The target is a DUF5615 domain-containing protein from an unclassified Cenarchaeum. Its site pairs a helical surface with neighboring strands, and the starting design, an 85-residue minibinder, meets it through helices 1 and 4. No binding has been measured: every structure and outcome here is a computed prediction.

Target sequence: MGTSVLVDAQTKGWGTDNEEQIRQAYTDVKYVGESPNLPSDSSDHVIASYCLDNDCDLLTQDKKAYTPWLDQGVDKVHISIFSRGKQTIYLVQKA

Starting binder, the first baseline: SSPPVRALYIIFLLNLAKTPKGAYKILKVLEERIKKNGGSSLMKEALESIKEQIKKNFGGKKPEKVTKEEEEEIHEFISDIEAAD

Co-folded model of the target and the binder:
Amino acid sequence: MGTSVLVDAQTKGWGTDNEEQIRQAYTDVKYVGESPNLPSDSSDHVIASYCLDNDCDLLTQDKKAYTPWLDQGVDKVHISIFSRGKQTIYLVQKA
Amino acid sequence: SSPPVRALYIIFLLNLAKTPKGAYKILKVLEERIKKNGGSSLMKEALESIKEQIKKNFGGKKPEKVTKEEEEEIHEFISDIEAAD
Repeated sequence: MGTSVLVDAQTKGWGTDNEEQIRQAYTDVKYVGESPNLPSDSSDHVIASYCLDNDCDLLTQDKKAYTPWLDQGVDKVHISIFSRGKQTIYLVQKA
Repeated sequence: SSPPVRALYIIFLLNLAKTPKGAYKILKVLEERIKKNGGSSLMKEALESIKEQIKKNFGGKKPEKVTKEEEEEIHEFISDIEAAD
């Protein structure tokens, strides 16, 4: 488990709204689409490669975002699901 | 639970507590469960977080009653927090 988390582009608003609490667990909070991070149109495969290369967890609203992690030779992915009302947030971590 | 998972539980709890009525109900439920059953570290962290939000954002306001549906949602989520350890 790393001290870094990447927030995908669709989740940026939620991430910035809750950054204080996210920083209780992560010293480094990164957003897709902000320099020097990935471009906002990065594919799930590119995001997965980035997270694995940089030992980052991923916060996303897309359940399928974890699948490229498995394609890249990670044996096990841990997914935590937080859903209340209309909002669902996935935390994707290398096991 | 891991620190990131704990942070997410706190985030979602505080989102349930965006109104005075929700926040005070959550406070009451947390206090009752901690008193009755003892509190995990996450339950105690949740209690402190809700107290801080009430103090900062809702101090001095008296809560209206939550609906039955709101009350059930609060109890269910606090049960999830309680079970997370």

In helix 1, binder Ile11 packs against target Trp14, Asn18 and Gln21. What does I11S do?

Computed binding goes up sharply, and this variant becomes the baseline. The binder shifts, with Ser11 hydrogen-bonding to the backbone of target Gln21 and touching Gln24. Binder Leu8 trades target Trp14 for Ile22, and binder Ser2 gains a hydrogen bond to target Gln93. The small polar side chain probably allows a better seating overall.

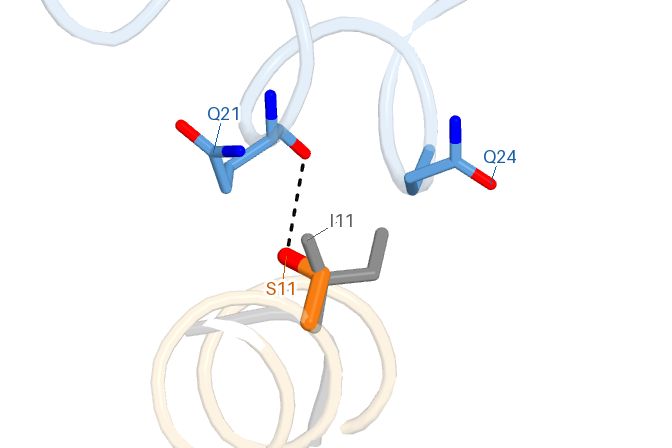
I11S by target Gln21 and Gln24, with the old binder overlaid on the new pose (old side chain gray, new orange, target residues blue). Dashes in these pictures mark polar contacts in a single prediction; the discussion ignores those that don't recur across predictions.

Binder Phe12 contacts target Trp14, Asn18, Gln21, Phe82 and Arg84, while nearby Asn15 touches target Gln21. How does F12W with N15D fare?

It is expected to be a weaker binder. Trp12 keeps those partners and hydrogen-bonds to target Asn18, and Asp15 forms a salt bridge with target Arg84. The contacts alone do not explain the decline.

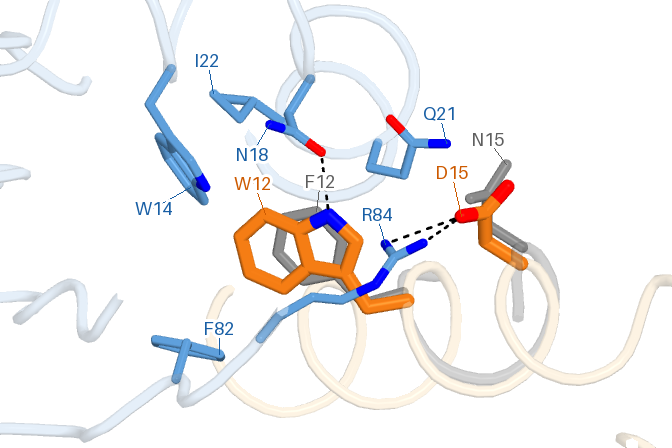
F12W and N15D near target Trp14, Asn18, Gln21, Phe82 and Arg84.

What about P4V with L8I, where binder Pro4 rests on target Tyr26 and binder Leu8 on target Ile22, Ala25 and Phe82?

Computed binding goes down. Val4 still meets Tyr26, but Ile8 misses Ile22, and the binder's Ser2 hydrogen bond disappears. Isoleucine branches closer to the backbone and may fit less well, though either substitution could be responsible.

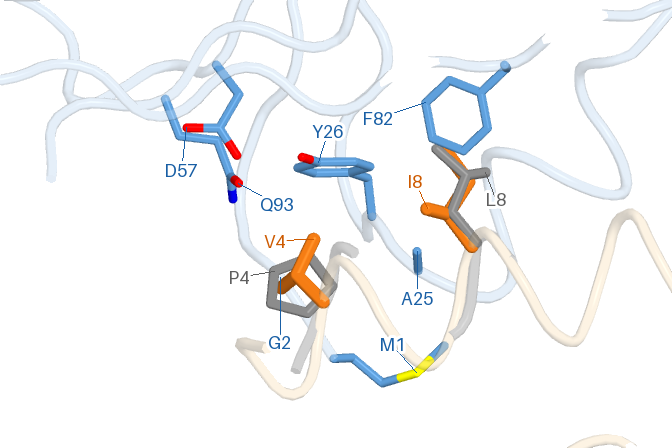
P4V and L8I near target Ala25, Tyr26 and Phe82.

Binder Ala7 touches target Ala25, and binder Tyr9 lies against target Phe82 while hydrogen-bonding to the backbone of Ile81. What follows from A7L with Y9W?

The pair is predicted to be very harmful, and no reliable pose emerges. Added bulk could crowd the interface at either position.

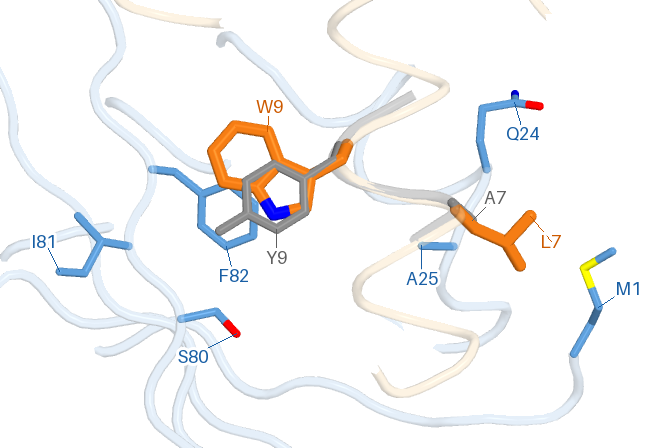
A7L and Y9W near target Ala25, Ile81 and Phe82.

In helix 4, binder Asp80 contacts target Ile81 through Ser83, hydrogen-bonding to both the backbone and side chain of Ser83. What is the effect of D80S?

This variant is predicted to bind more weakly. Ser80 only grazes target Ile81 and Ser83. Although polar, serine is probably too short to reproduce the carboxylate's hydrogen bonds.

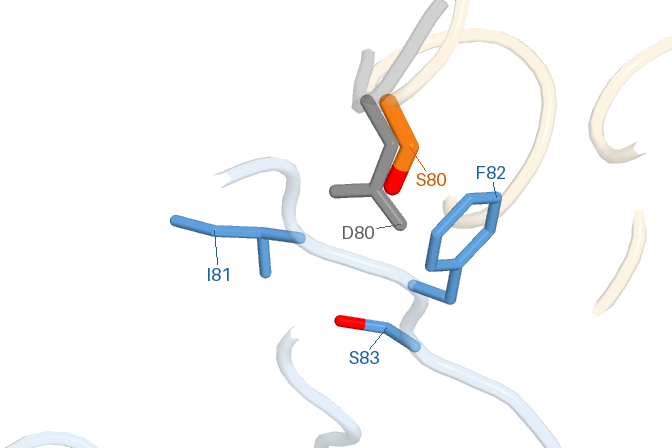
D80S beside target Ile81, Phe82 and Ser83.

Binder Val5 just brushes target Ser80, Leu91 and Gln93. How does V5F change matters?

Computed binding goes down steeply. Phe5 lies against target Gln93, which loses its hydrogen bond to binder Ser2. The light contact of valine apparently does not mean there is room for a ring.

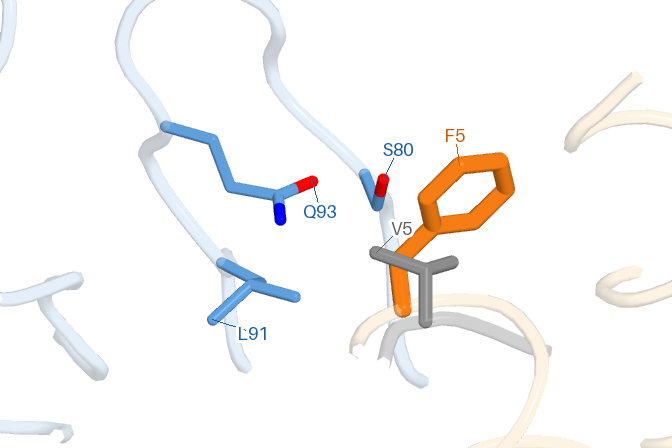
V5F near target Ser80, Leu91 and Gln93.

F12Y adds a hydroxyl to the binder ring that sits among target Trp14, Asn18, Gln21, Phe82 and Arg84. What is the result?

The variant is expected to be a much weaker binder. Tyr12 hydrogen-bonds to Arg84 but loses Gln21 and Phe82, and binder Phe77 loses its contact with target Arg84. Accommodating the hydroxyl seems to cost more packing than the bond repays.

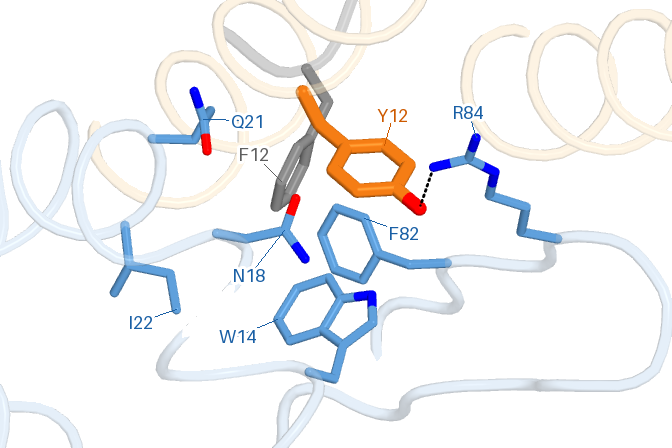
F12Y among target Trp14, Asn18, Gln21, Phe82 and Arg84.

Binder Pro3 has no lasting target contact, and Val5 only skims target Ser80, Leu91 and Gln93. What happens when P3A accompanies V5F?

The combination is predicted to be harmful. Ala3 stays off the target, and Phe5 now meets target His78. The binder loses both its Ser2 hydrogen bond and the contact between its Phe12 and target Phe82, again suggesting an awkward fit for the larger residue.

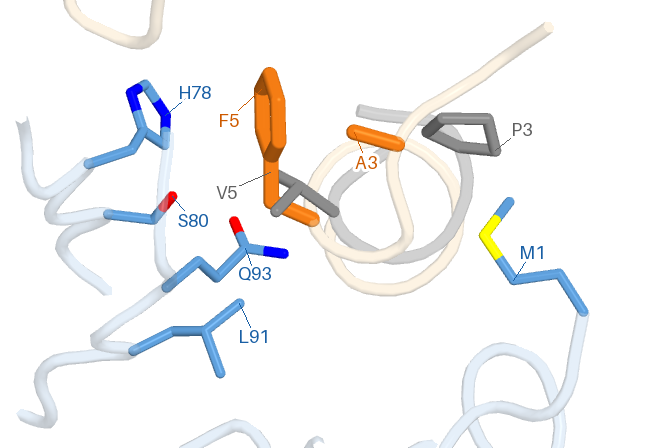
P3A and V5F with target His78, Ser80, Leu91 and Gln93.

Binder Leu8 covers target Ile22, Ala25 and Phe82, while binder Tyr9 holds target Ile81 and Phe82. How does L8A with Y9H perform?

It is predicted to bind far more weakly, with no dependable pose. Alanine removes nonpolar surface and histidine is shorter than tyrosine, so both may undermine the packing around target Phe82.

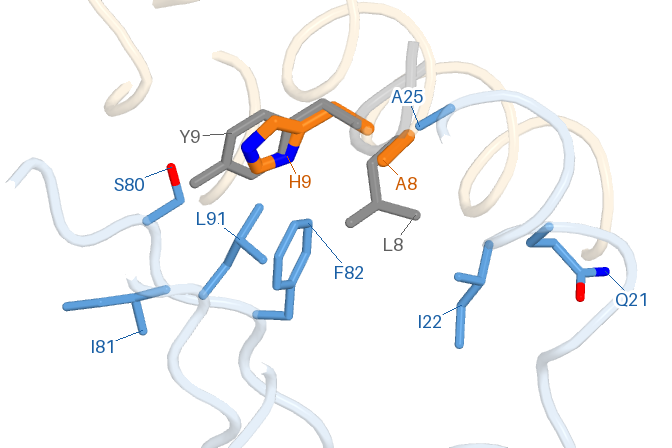
L8A and Y9H near target Ile22, Ala25, Ile81 and Phe82.

L8D alters the same binder leucine, and E76T replaces a helix 4 glutamate that grazes target Ser83 and Gly85. What do they do together?

Computed binding goes down a long way, and the pose is again uncertain. Placing a charge against nonpolar target Ile22, Ala25 and Phe82 is the likelier cause, although it is not tested alone.

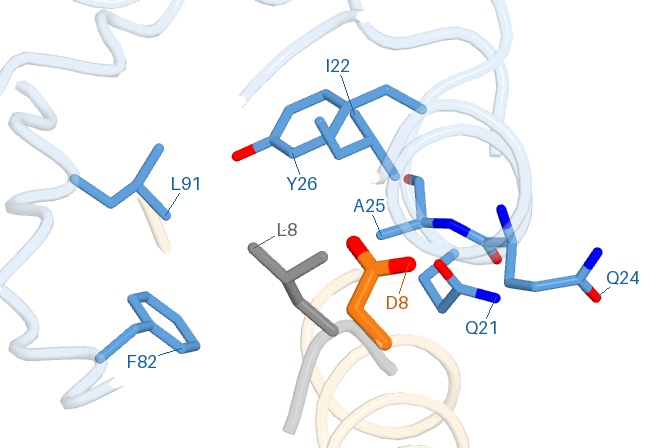
L8D, overlaid on the earlier pose, near target Ile22, Ala25 and Phe82.

What comes of P3R with N15Y, given that binder Pro3 has no persistent partner and binder Asn15 touches target Gln21?

The pair is predicted to be harmless but brings no clear gain, so the baseline stays. Arg3 finds no partner and Tyr15 still touches Gln21, suggesting that both positions have room to spare.

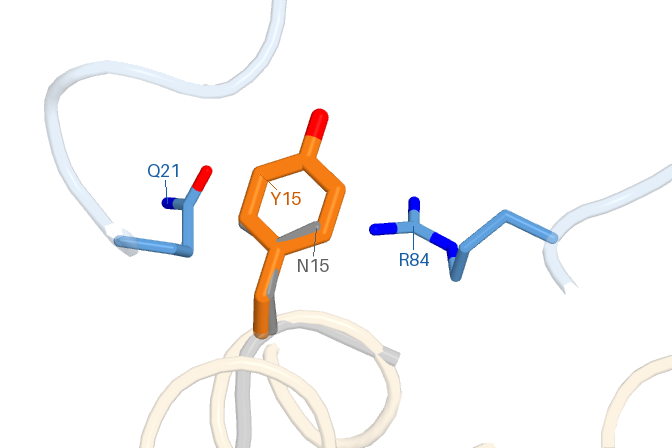
N15Y near target Gln21 and Arg84.

Binder Tyr9 and Asp80 hydrogen-bond to target Ile81 and Ser83, respectively. Where does Y9R with D80L lead?

This variant is expected to be a weaker binder. Arg9 preserves the backbone bond and the contact with target Phe82, but leucine's side chain cannot hydrogen-bond to Ser83. Binder Phe12 also loses target Phe82 and Arg84. As with D80S, the missing carboxylate is a plausible cause.

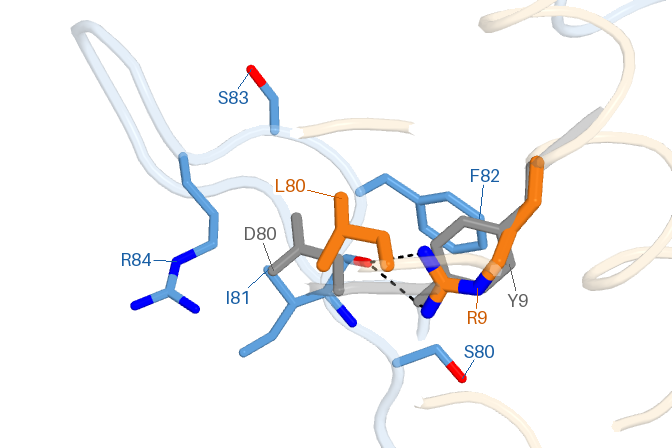
Y9R and D80L along target Ser80 through Arg84.

Binder Leu27, in helix 2, makes no regular target contact, and binder Glu76 brushes target Ser83 and Gly85. What does L27K with E76D do?

Computed binding goes up, and both substitutions join the baseline. Lys27 remains off the interface and Asp76 only grazes Ser83, so the contacts offer no clear explanation.

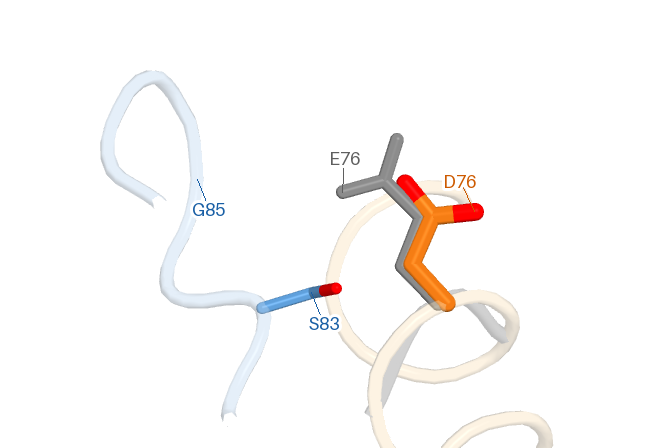
E76D near target Ser83 and Gly85.

Binder Ser2, just before helix 1, hydrogen-bonds to target Gln93, and binder Phe12 bridges the target's helical and strand surfaces. How does S2V with F12W fare?

It is predicted to bind much more weakly. Val2 loses the hydrogen bond, and Trp12 misses target Trp14 and Phe82. Either could matter, but each variant with a larger ring at position 12 has fallen short of its baseline.

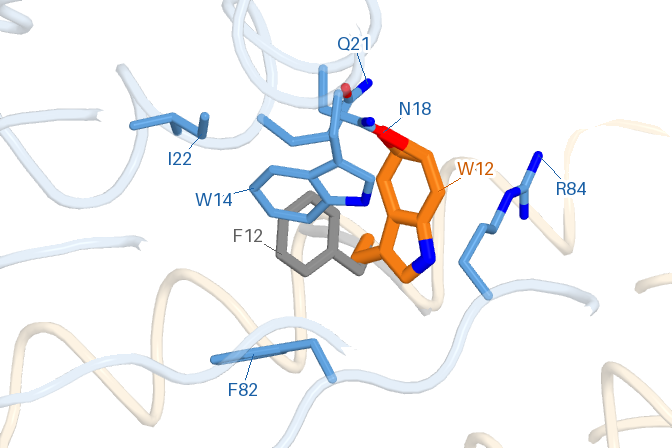
F12W among target Trp14, Asn18, Gln21, Phe82 and Arg84.

In the current baseline, binder Val5 packs against target Ser80. What does V5F do here?

The substitution is predicted to be very harmful. Phe5 reaches target Ser80, Phe82 and Leu91, but binder Phe12 and Phe77 both lose Phe82, and binder Tyr9 loses its backbone bond. The ring seems to gain contacts at other residues' expense.

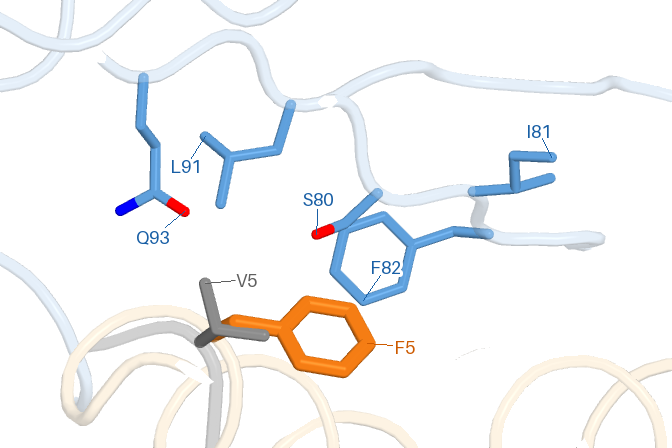
V5F near target Ser80, Phe82 and Leu91.

Binder Ala7 sits against target Ala25, and Phe77, in helix 4, against target Phe82 and Arg84. What is the effect of A7K with F77A?

Computed binding goes down markedly. Lys7 still touches Ala25, whereas Ala77 no longer holds the target. Losing the aromatic ring probably loosens helix 4, though the lysine may contribute.

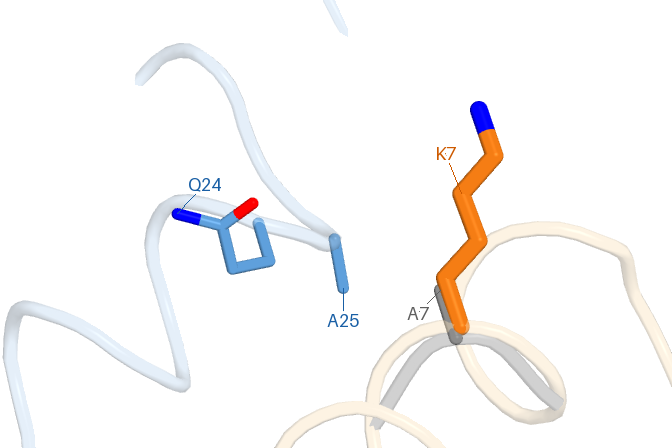
A7K beside target Gln24 and Ala25.

Neither binder Glu52, in helix 3, nor Glu64, in a loop, keeps contact with the target. What follows from E52K with E64G?

The variant is expected to be a stronger binder and becomes the baseline. Both positions stay off the interface, but binder Glu73 gains a hydrogen bond to the backbone of target Gly85. Any benefit is presumably indirect, perhaps through overall charge or loop flexibility.

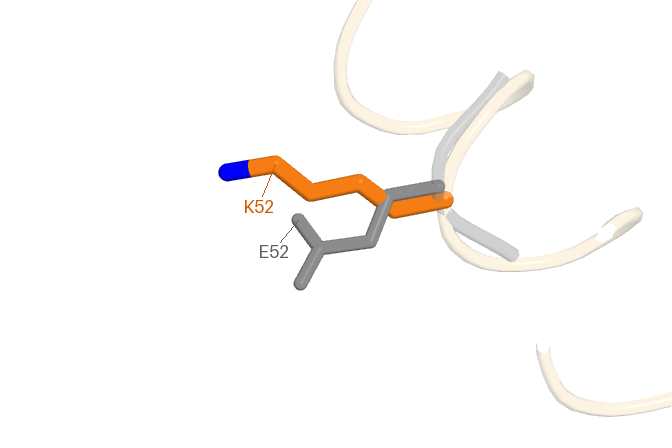
E52K, with no target residue close enough to draw.

Binder Tyr9 and Ser11 hydrogen-bond to the backbones of target Ile81 and Gln21, respectively. How does Y9F with S11I turn out?

It is predicted to bind far more weakly. Both bonds vanish and the pose shifts: Ile11 returns to target Trp14, Asn18 and Gln21, and binder Leu8 swaps target Ile22 for Trp14. This resembles the starting arrangement and points to position 11, although the lost tyrosine hydroxyl may add to the cost.

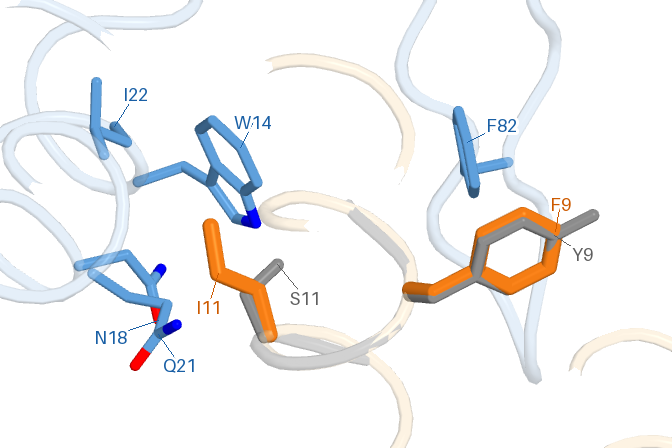
Y9F and S11I near target Trp14, Asn18, Gln21 and Phe82, with the old binder overlaid on the new pose.

The best design carries I11S, L27K, E76D, E52K and E64G. It has a confidently modelled interface and is expected to be a much stronger binder than the starting design.

Final sequence: SSPPVRALYISFLLNLAKTPKGAYKIKKVLEERIKKNGGSSLMKEALESIKKQIKKNFGGKKPGKVTKEEEEEIHDFISDIEAAD

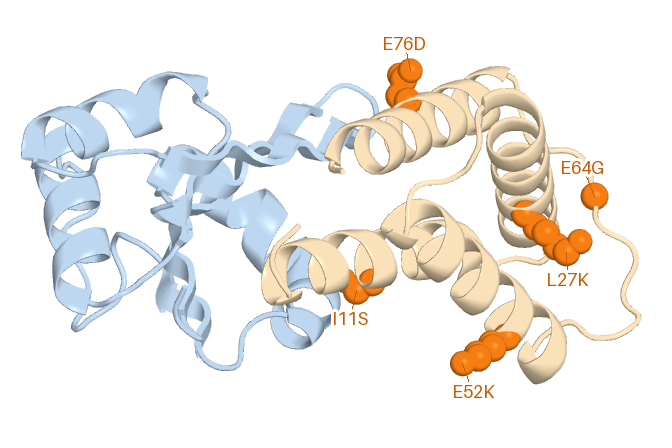
The final complex, with the target pale blue, the binder pale orange and side chains that differ from the start as orange spheres.

For this target, the predictions favor a nonpolar core edged with hydrogen bonds. Binder Leu8 covers target Ile22, Ala25, Tyr26 and Phe82, while the plain aromatic rings of binder Phe12 and Phe77 both meet target Phe82 and Arg84. Around them, the binder does best with a small polar Ser11 at the target's Gln21 backbone and a carboxylate, Asp80, at target Ser83. Binder Tyr9 and Ser2 add bonds to target Ile81 and Gln93, though neither is tested alone.

The predictions argue against isoleucine at binder position 11, phenylalanine at 5, larger rings at 12 and serine at 80. Paired substitutions also caution against bulk at 7, a shortened or charged side chain at 8 and removing the ring at 77. Positions 3 and 15 appear more tolerant, and changes away from the interface can raise computed binding even when the contacts do not show why.